# Shaping a minibinder against CutA

Our starting design is a 73-residue minibinder that lays two helices against the cation tolerance protein CutA from Streptomycetaceae. All structures and effects on binding here come from computational prediction, and none is measured.

Target sequence: MTDHVIVLTTVDSQDAARRLSRSAVEANLAASGQVTGPIDTTYRHLGEVREGTEWQVTFRTAQDRRVSLEEHLVAEHPYDSPEVLTFGIDAGRAEHLAWITRSTR

Starting design: GLEAVRAELAELDAIFRDYLAAKAFHNSIRRNFGGEPARIAAETHERRLGKGRPVLARKVELNDRRRELEAQQ

The two are predicted to dock like this:
Amino acid sequence: MTDHVIVLTTVDSQDAARRLSRSAVEANLAASGQVTGPIDTTYRHLGEVREGTEWQVTFRTAQDRRVSLEEHLVAEHPYDSPEVLTFGIDAGRAEHLAWITRSTR
Amino acid sequence: GLEAVRAELAELDAIFRDYLAAKAFHNSIRRNFGGEPARIAAETHERRLGKGRPVLARKVELNDRRRELEAQQ
Repeated sequence: MTDHVIVLTTVDSQDAARRLSRSAVEANLAASGQVTGPIDTTYRHLGEVREGTEWQVTFRTAQDRRVSLEEHLVAEHPYDSPEVLTFGIDAGRAEHLAWITRSTR
Repeated sequence: GLEAVRAELAELDAIFRDYLAAKAFHNSIRRNFGGEPARIAAETHERRLGKGRPVLARKVELNDRRRELEAQQ
């Protein structure tokens, strides 16, 4: 299990993405949140291919904050069942990884 | 001690699950109705967020405490 993770969530407005990013950092649940968008999304729903426009928020945080960050995002997200995905950070500069840890204490 | 911390976390987990169920219900009302019902559902959701945030903050504190106690074993 890696000590640092990237957590992703996606939402259909820039304002909501900005709010999710800001609130997680303010709560010390993430060291940073990056909003990317607009992005074109293609997905299958009820047997049909659909398209939409969304904004993605990418967080860097410590592994011991992952569950709390997930709960925060689910609670604050406008969707009922939001996408919240976690990826381990296999390696990075030691000083940057330490910064992620310090920023979530 | 550790048993007490784990017990409180379990209680807060249950409260959080109830919050998520309520959120889904209010979102359903907002999607399916307009006007006054949608406005009331939005206001109700905002009130529940205000009450839910202290639960999440407490869970963070207790998870930190649990990890500390487990490390002392």

On the binder's first helix, F16, Y19 and L20 cover target E71, V74 and A75. Binder K23 reaches the neighbouring target backbone, while N27 and R31 meet target D80. From the second helix, R53 and K59 form salt bridges with target E76 and E71, and binder D64 pairs with target R65.

## 1. A24K

Our first swap, A24K, is predicted to be tolerated, with no real gain. The alanine on helix 1 only grazes target D80, and the lysine does no more, despite its complementary charge. The starting design remains the running best.

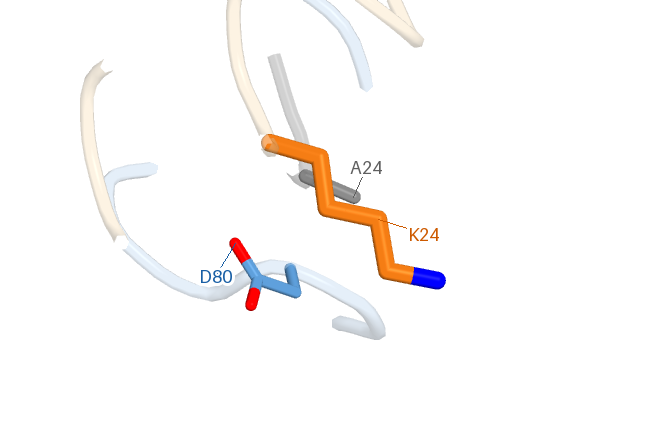
A24K beside target D80, with the old side chain gray, the new one orange and the target blue. Throughout, dashed lines are the polar contacts of just the one model drawn; only those that persist from model to model count as bonds in the text.

## 2. K23D, L49Y and V60S

With K23D, L49Y and V60S together, predicted binding is weaker. Binder K23 normally hydrogen-bonds to the backbone of target V74, H77 and Y79, L49 rests on target E76, and V60 skims target L29 and S68. The candidate cannot be placed reliably, so its contacts are unknown. Aspartate cannot donate lysine's hydrogen bonds, though any of these swaps could contribute. We keep none.

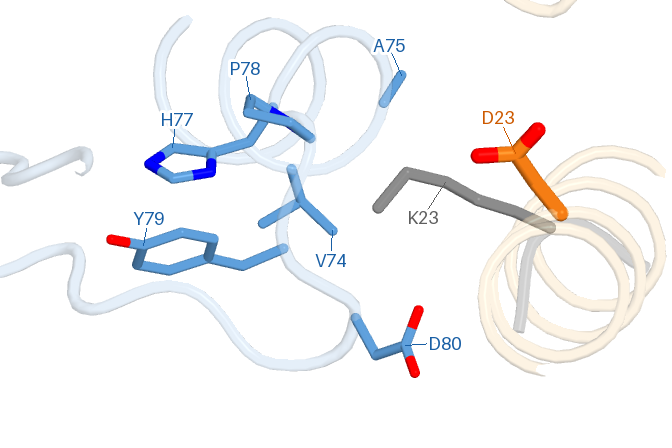
K23D, overlaid on the earlier pose, with target V74, H77 and Y79.

## 3. R53P

R53P is predicted to be damaging and is dropped. It removes the salt bridge from helix 2 to target E76 and leaves the binder's position uncertain. Proline has no charge and tends to disrupt helices, and either property could matter.

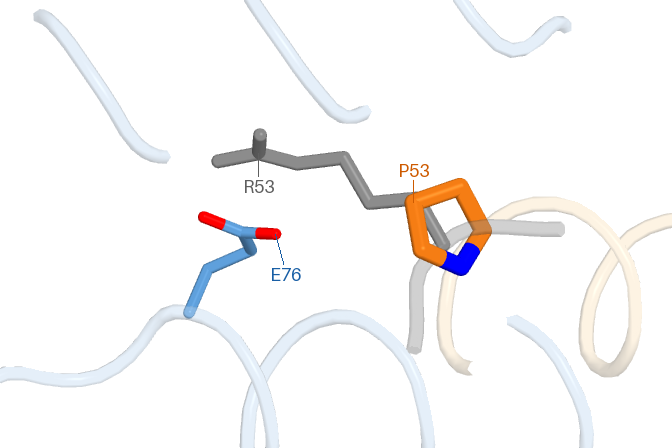
R53P beside target E76.

## 4. K23S, R31M and L49K

Combining K23S, R31M and L49K gives what is expected to be a weaker binder, so the start stands. No dependable arrangement emerges. Serine is probably too short for K23's backbone bonds, methionine cannot keep R31's salt bridge to target D80, and lysine replaces the leucine lying against target E76. We cannot divide the blame.

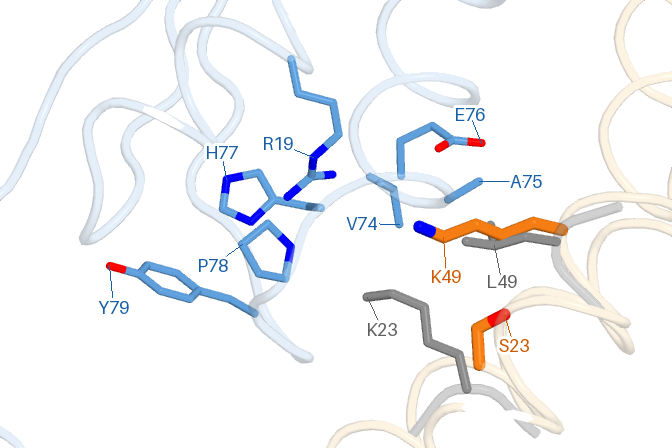
K23S and L49K with target residues including V74, E76, H77 and Y79.

## 5. H45L

For H45L, the predicted effect is positive. Neither histidine nor leucine at this helix 2 position holds a steady contact with the target, but binder L49, a turn away, now also nestles against target A75. Leucine favors helices, so the benefit may come indirectly, through a steadier helix. This candidate becomes the running best.

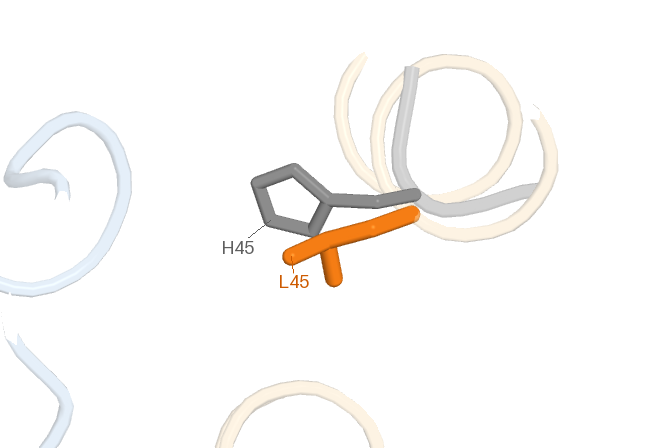
H45L on the binder, with no target residue near enough to draw.

## 6. L49K, K59H and R67Y

The set L49K, K59H and R67Y is predicted to be severely damaging, and we leave it behind. In the running best, L49 lies against target A75 and E76, K59 pairs with target E71, and R67 leans on target D64 and hydrogen-bonds to its backbone. The candidate has no trustworthy placement. Losing hydrophobic packing and a salt bridge together is a plausible cause.

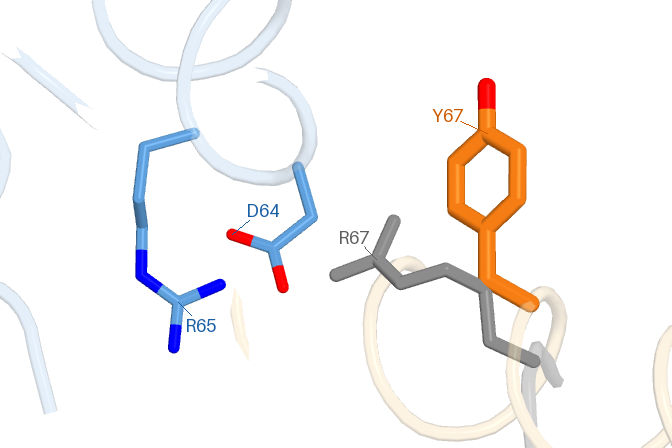
R67Y, overlaid on the earlier pose, with target D64 and R65.

## 7. D13N

Predicted binding is weaker with D13N. Binder D13, on helix 1, sits near the like charge of target E71, so neutralizing it might seem helpful. Yet the asparagine only brushes E71, and binder L56 loses its packing against that glutamate. The contacts do not fully explain this result, and D13 stays.

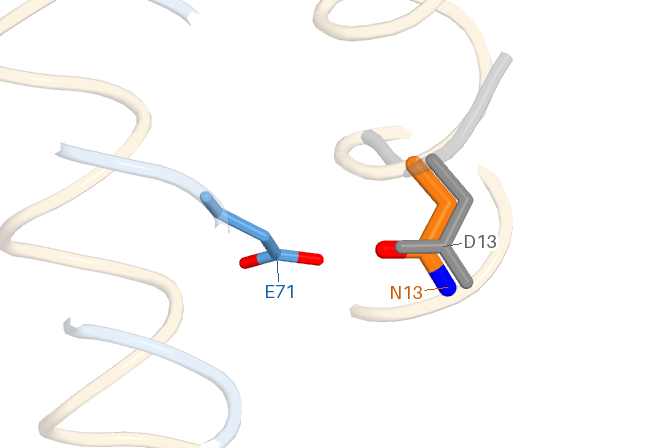
D13N beside target E71.

## 8. R53T

The R53T candidate is expected to be a much weaker binder. The salt bridge to target E76 goes, and the complex becomes uncertain. Since no proline is involved this time, losing the arginine itself looks costly, and we retain it.

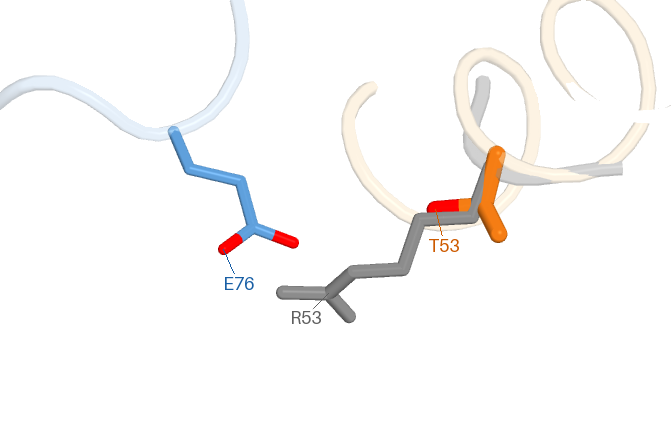
R53T beside target E76.

## 9. R53I

R53I has a strongly negative predicted effect and is discarded. Isoleucine offers hydrophobic bulk where arginine offers a charged partner for target E76, and the binder finds no clear seat. Bulk apparently cannot stand in for that pairing.

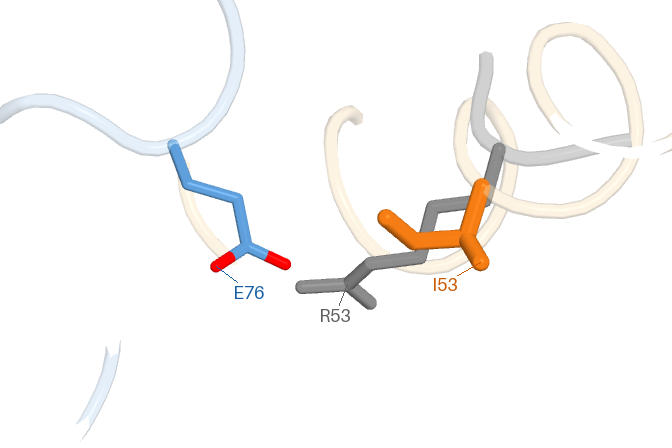
R53I beside target E76.

## 10. K59H

With K59H alone, predicted binding is far weaker. Histidine is shorter than lysine and mostly neutral, so it probably cannot preserve the salt bridge from helix 2 to target E71, although the new contacts are unresolved. This swap could by itself account for candidate 6. We keep K59.

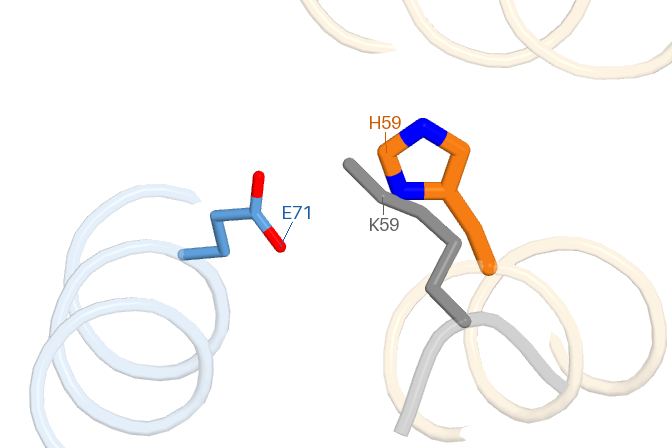
K59H, overlaid on the earlier pose, with target E71.

## 11. F16Y, A24K and R47P

Together, F16Y, A24K and R47P are predicted to be highly damaging. Beforehand, F16 rests on target E71, A24 grazes target D80, and R47 has no lasting target contact. Afterwards, the binder cannot be positioned with confidence. A proline within helix 2 could distort the support for L49 and R53, but this candidate does not isolate it. The running best is unchanged.

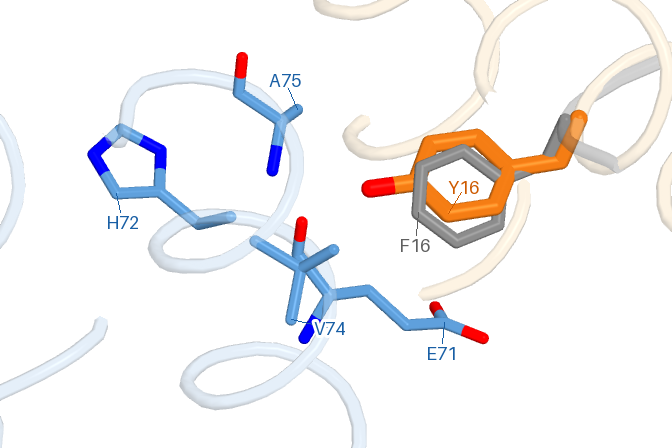
F16Y, overlaid on the earlier pose, with target E71, H72, V74 and A75.

## 12. K23L, A24H and N63L

K23L, A24H and N63L yield a candidate expected to bind far more weakly, and it is set aside. A24 and N63 make only glancing contact with target D80 and S68, respectively, whereas K23 bonds to the target backbone. Leucine's side chain cannot do that, making K23L the natural suspect. With simultaneous swaps and no reliable complex, this remains an inference.

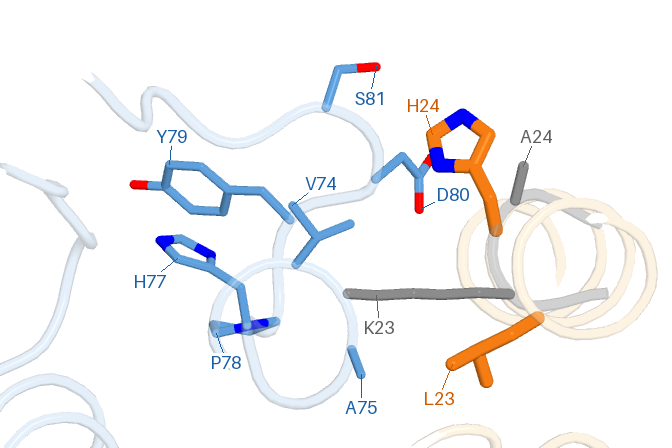
K23L and A24H, overlaid on the earlier pose, with target V74, H77, Y79 and D80.

## 13. R53G

The predicted effect of R53G is strongly negative. Glycine leaves nothing to reach target E76 and may loosen the helix, and the binding arrangement is again unclear. Proline, threonine, isoleucine and glycine all forfeit the salt bridge, the simplest shared explanation. R53 stays.

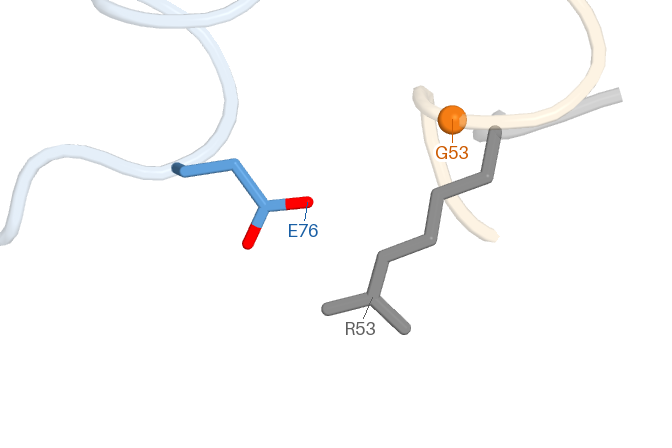
R53G, overlaid on the earlier pose, with target E76.

## 14. F16Y

On its own, F16Y is predicted to be advantageous. The ring still lies against target E71, and the added hydroxyl hydrogen-bonds to that residue's backbone. This seems to outweigh the packing lost between binder N27 and target D80, and between binder L56 and target E71. The result also strengthens the suspicion of R47P in candidate 11. F16Y joins H45L in the running best.

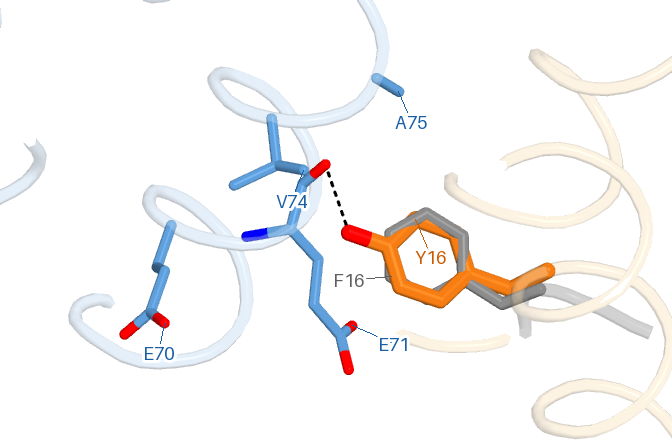
F16Y with target E70, E71, V74 and A75.

## 15. Y19W, K23R and L56F

Predicted binding becomes much weaker with Y19W, K23R and L56F, so none carries forward. Binder Y19 covers target A75 and hydrogen-bonds to its backbone, K23 holds the adjoining backbone, and L56 lightly touches target E71, H72 and A75. The candidate's contacts cannot be established. Each replacement is larger, and tryptophan lacks the hydroxyl, so crowding or lost hydrogen bonds may be responsible.

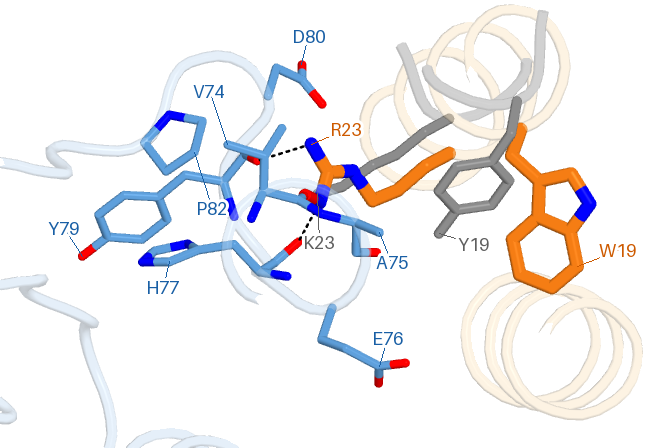
K23R and Y19W with target residues including V74, A75, H77 and Y79.

## 16. A24K, G52I and N63Y

The candidate carrying A24K, G52I and N63Y is expected to be a much stronger binder and becomes the running best. Where N63 merely skims target S68, Y63 presses against target V67 and E71 and hydrogen-bonds to E71. K24 now settles against target D80, I52 brushes target A75 where glycine has no steady contact, and binder L56 regains its packing on target E71. The tyrosine looks like the main contributor, especially as A24K alone is neutral in the starting design, but no candidate tests it separately.

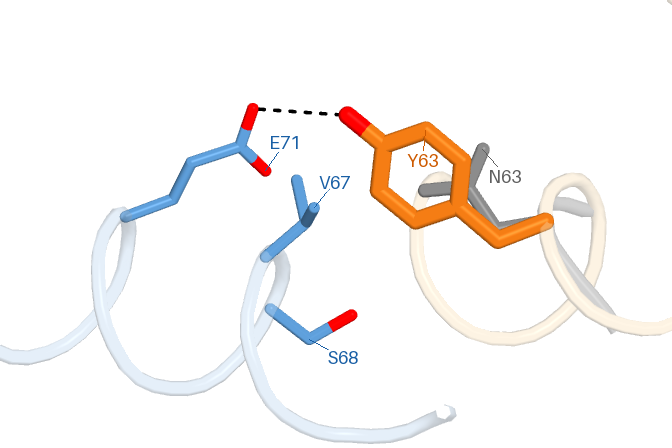
N63Y with target V67, S68 and E71.

## What CutA wants from a binder

The overall best is candidate 16, carrying F16Y, A24K, H45L, G52I and N63Y. Its interface is confidently modelled, and its predicted binding is far stronger than the starting design's.

Final design: GLEAVRAELAELDAIYRDYLAAKKFHNSIRRNFGGEPARIAAETLERRLGKIRPVLARKVELYDRRRELEAQQ

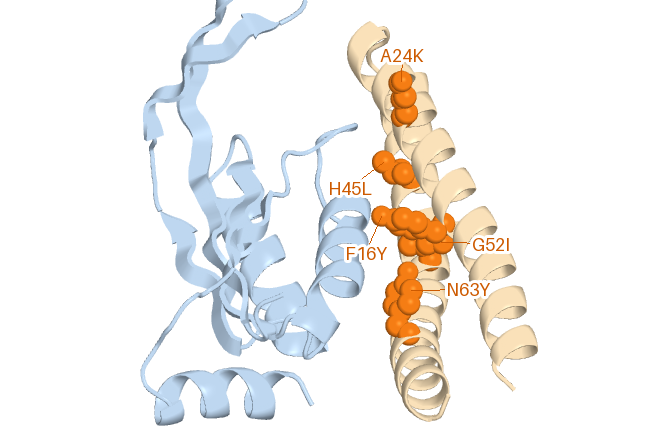
The final complex, with the target pale blue, the binder pale orange and the side chains changed from the start as orange spheres.

The predictions favor long, positively charged side chains facing this acidic surface, above all binder R53 opposite target E76 and binder K59 opposite target E71. They also appear to favor lysine at binder position 23, bonding to the target backbone, though it is only ever changed alongside other residues. Binder Y19, L20 and L49 supply packing around target V74 to E76, while N27 and R31 engage target D80.

Around target E71, the predictions favor tyrosines that both pack and hydrogen-bond, at binder position 16 and probably 63. Away from direct contact, they prefer leucine to histidine at position 45. They argue against giving up the salt bridges at 53 and 59, putting proline in helix 2, enlarging 19, 23 and 56 together, or trading D13 for asparagine simply because it faces a like charge.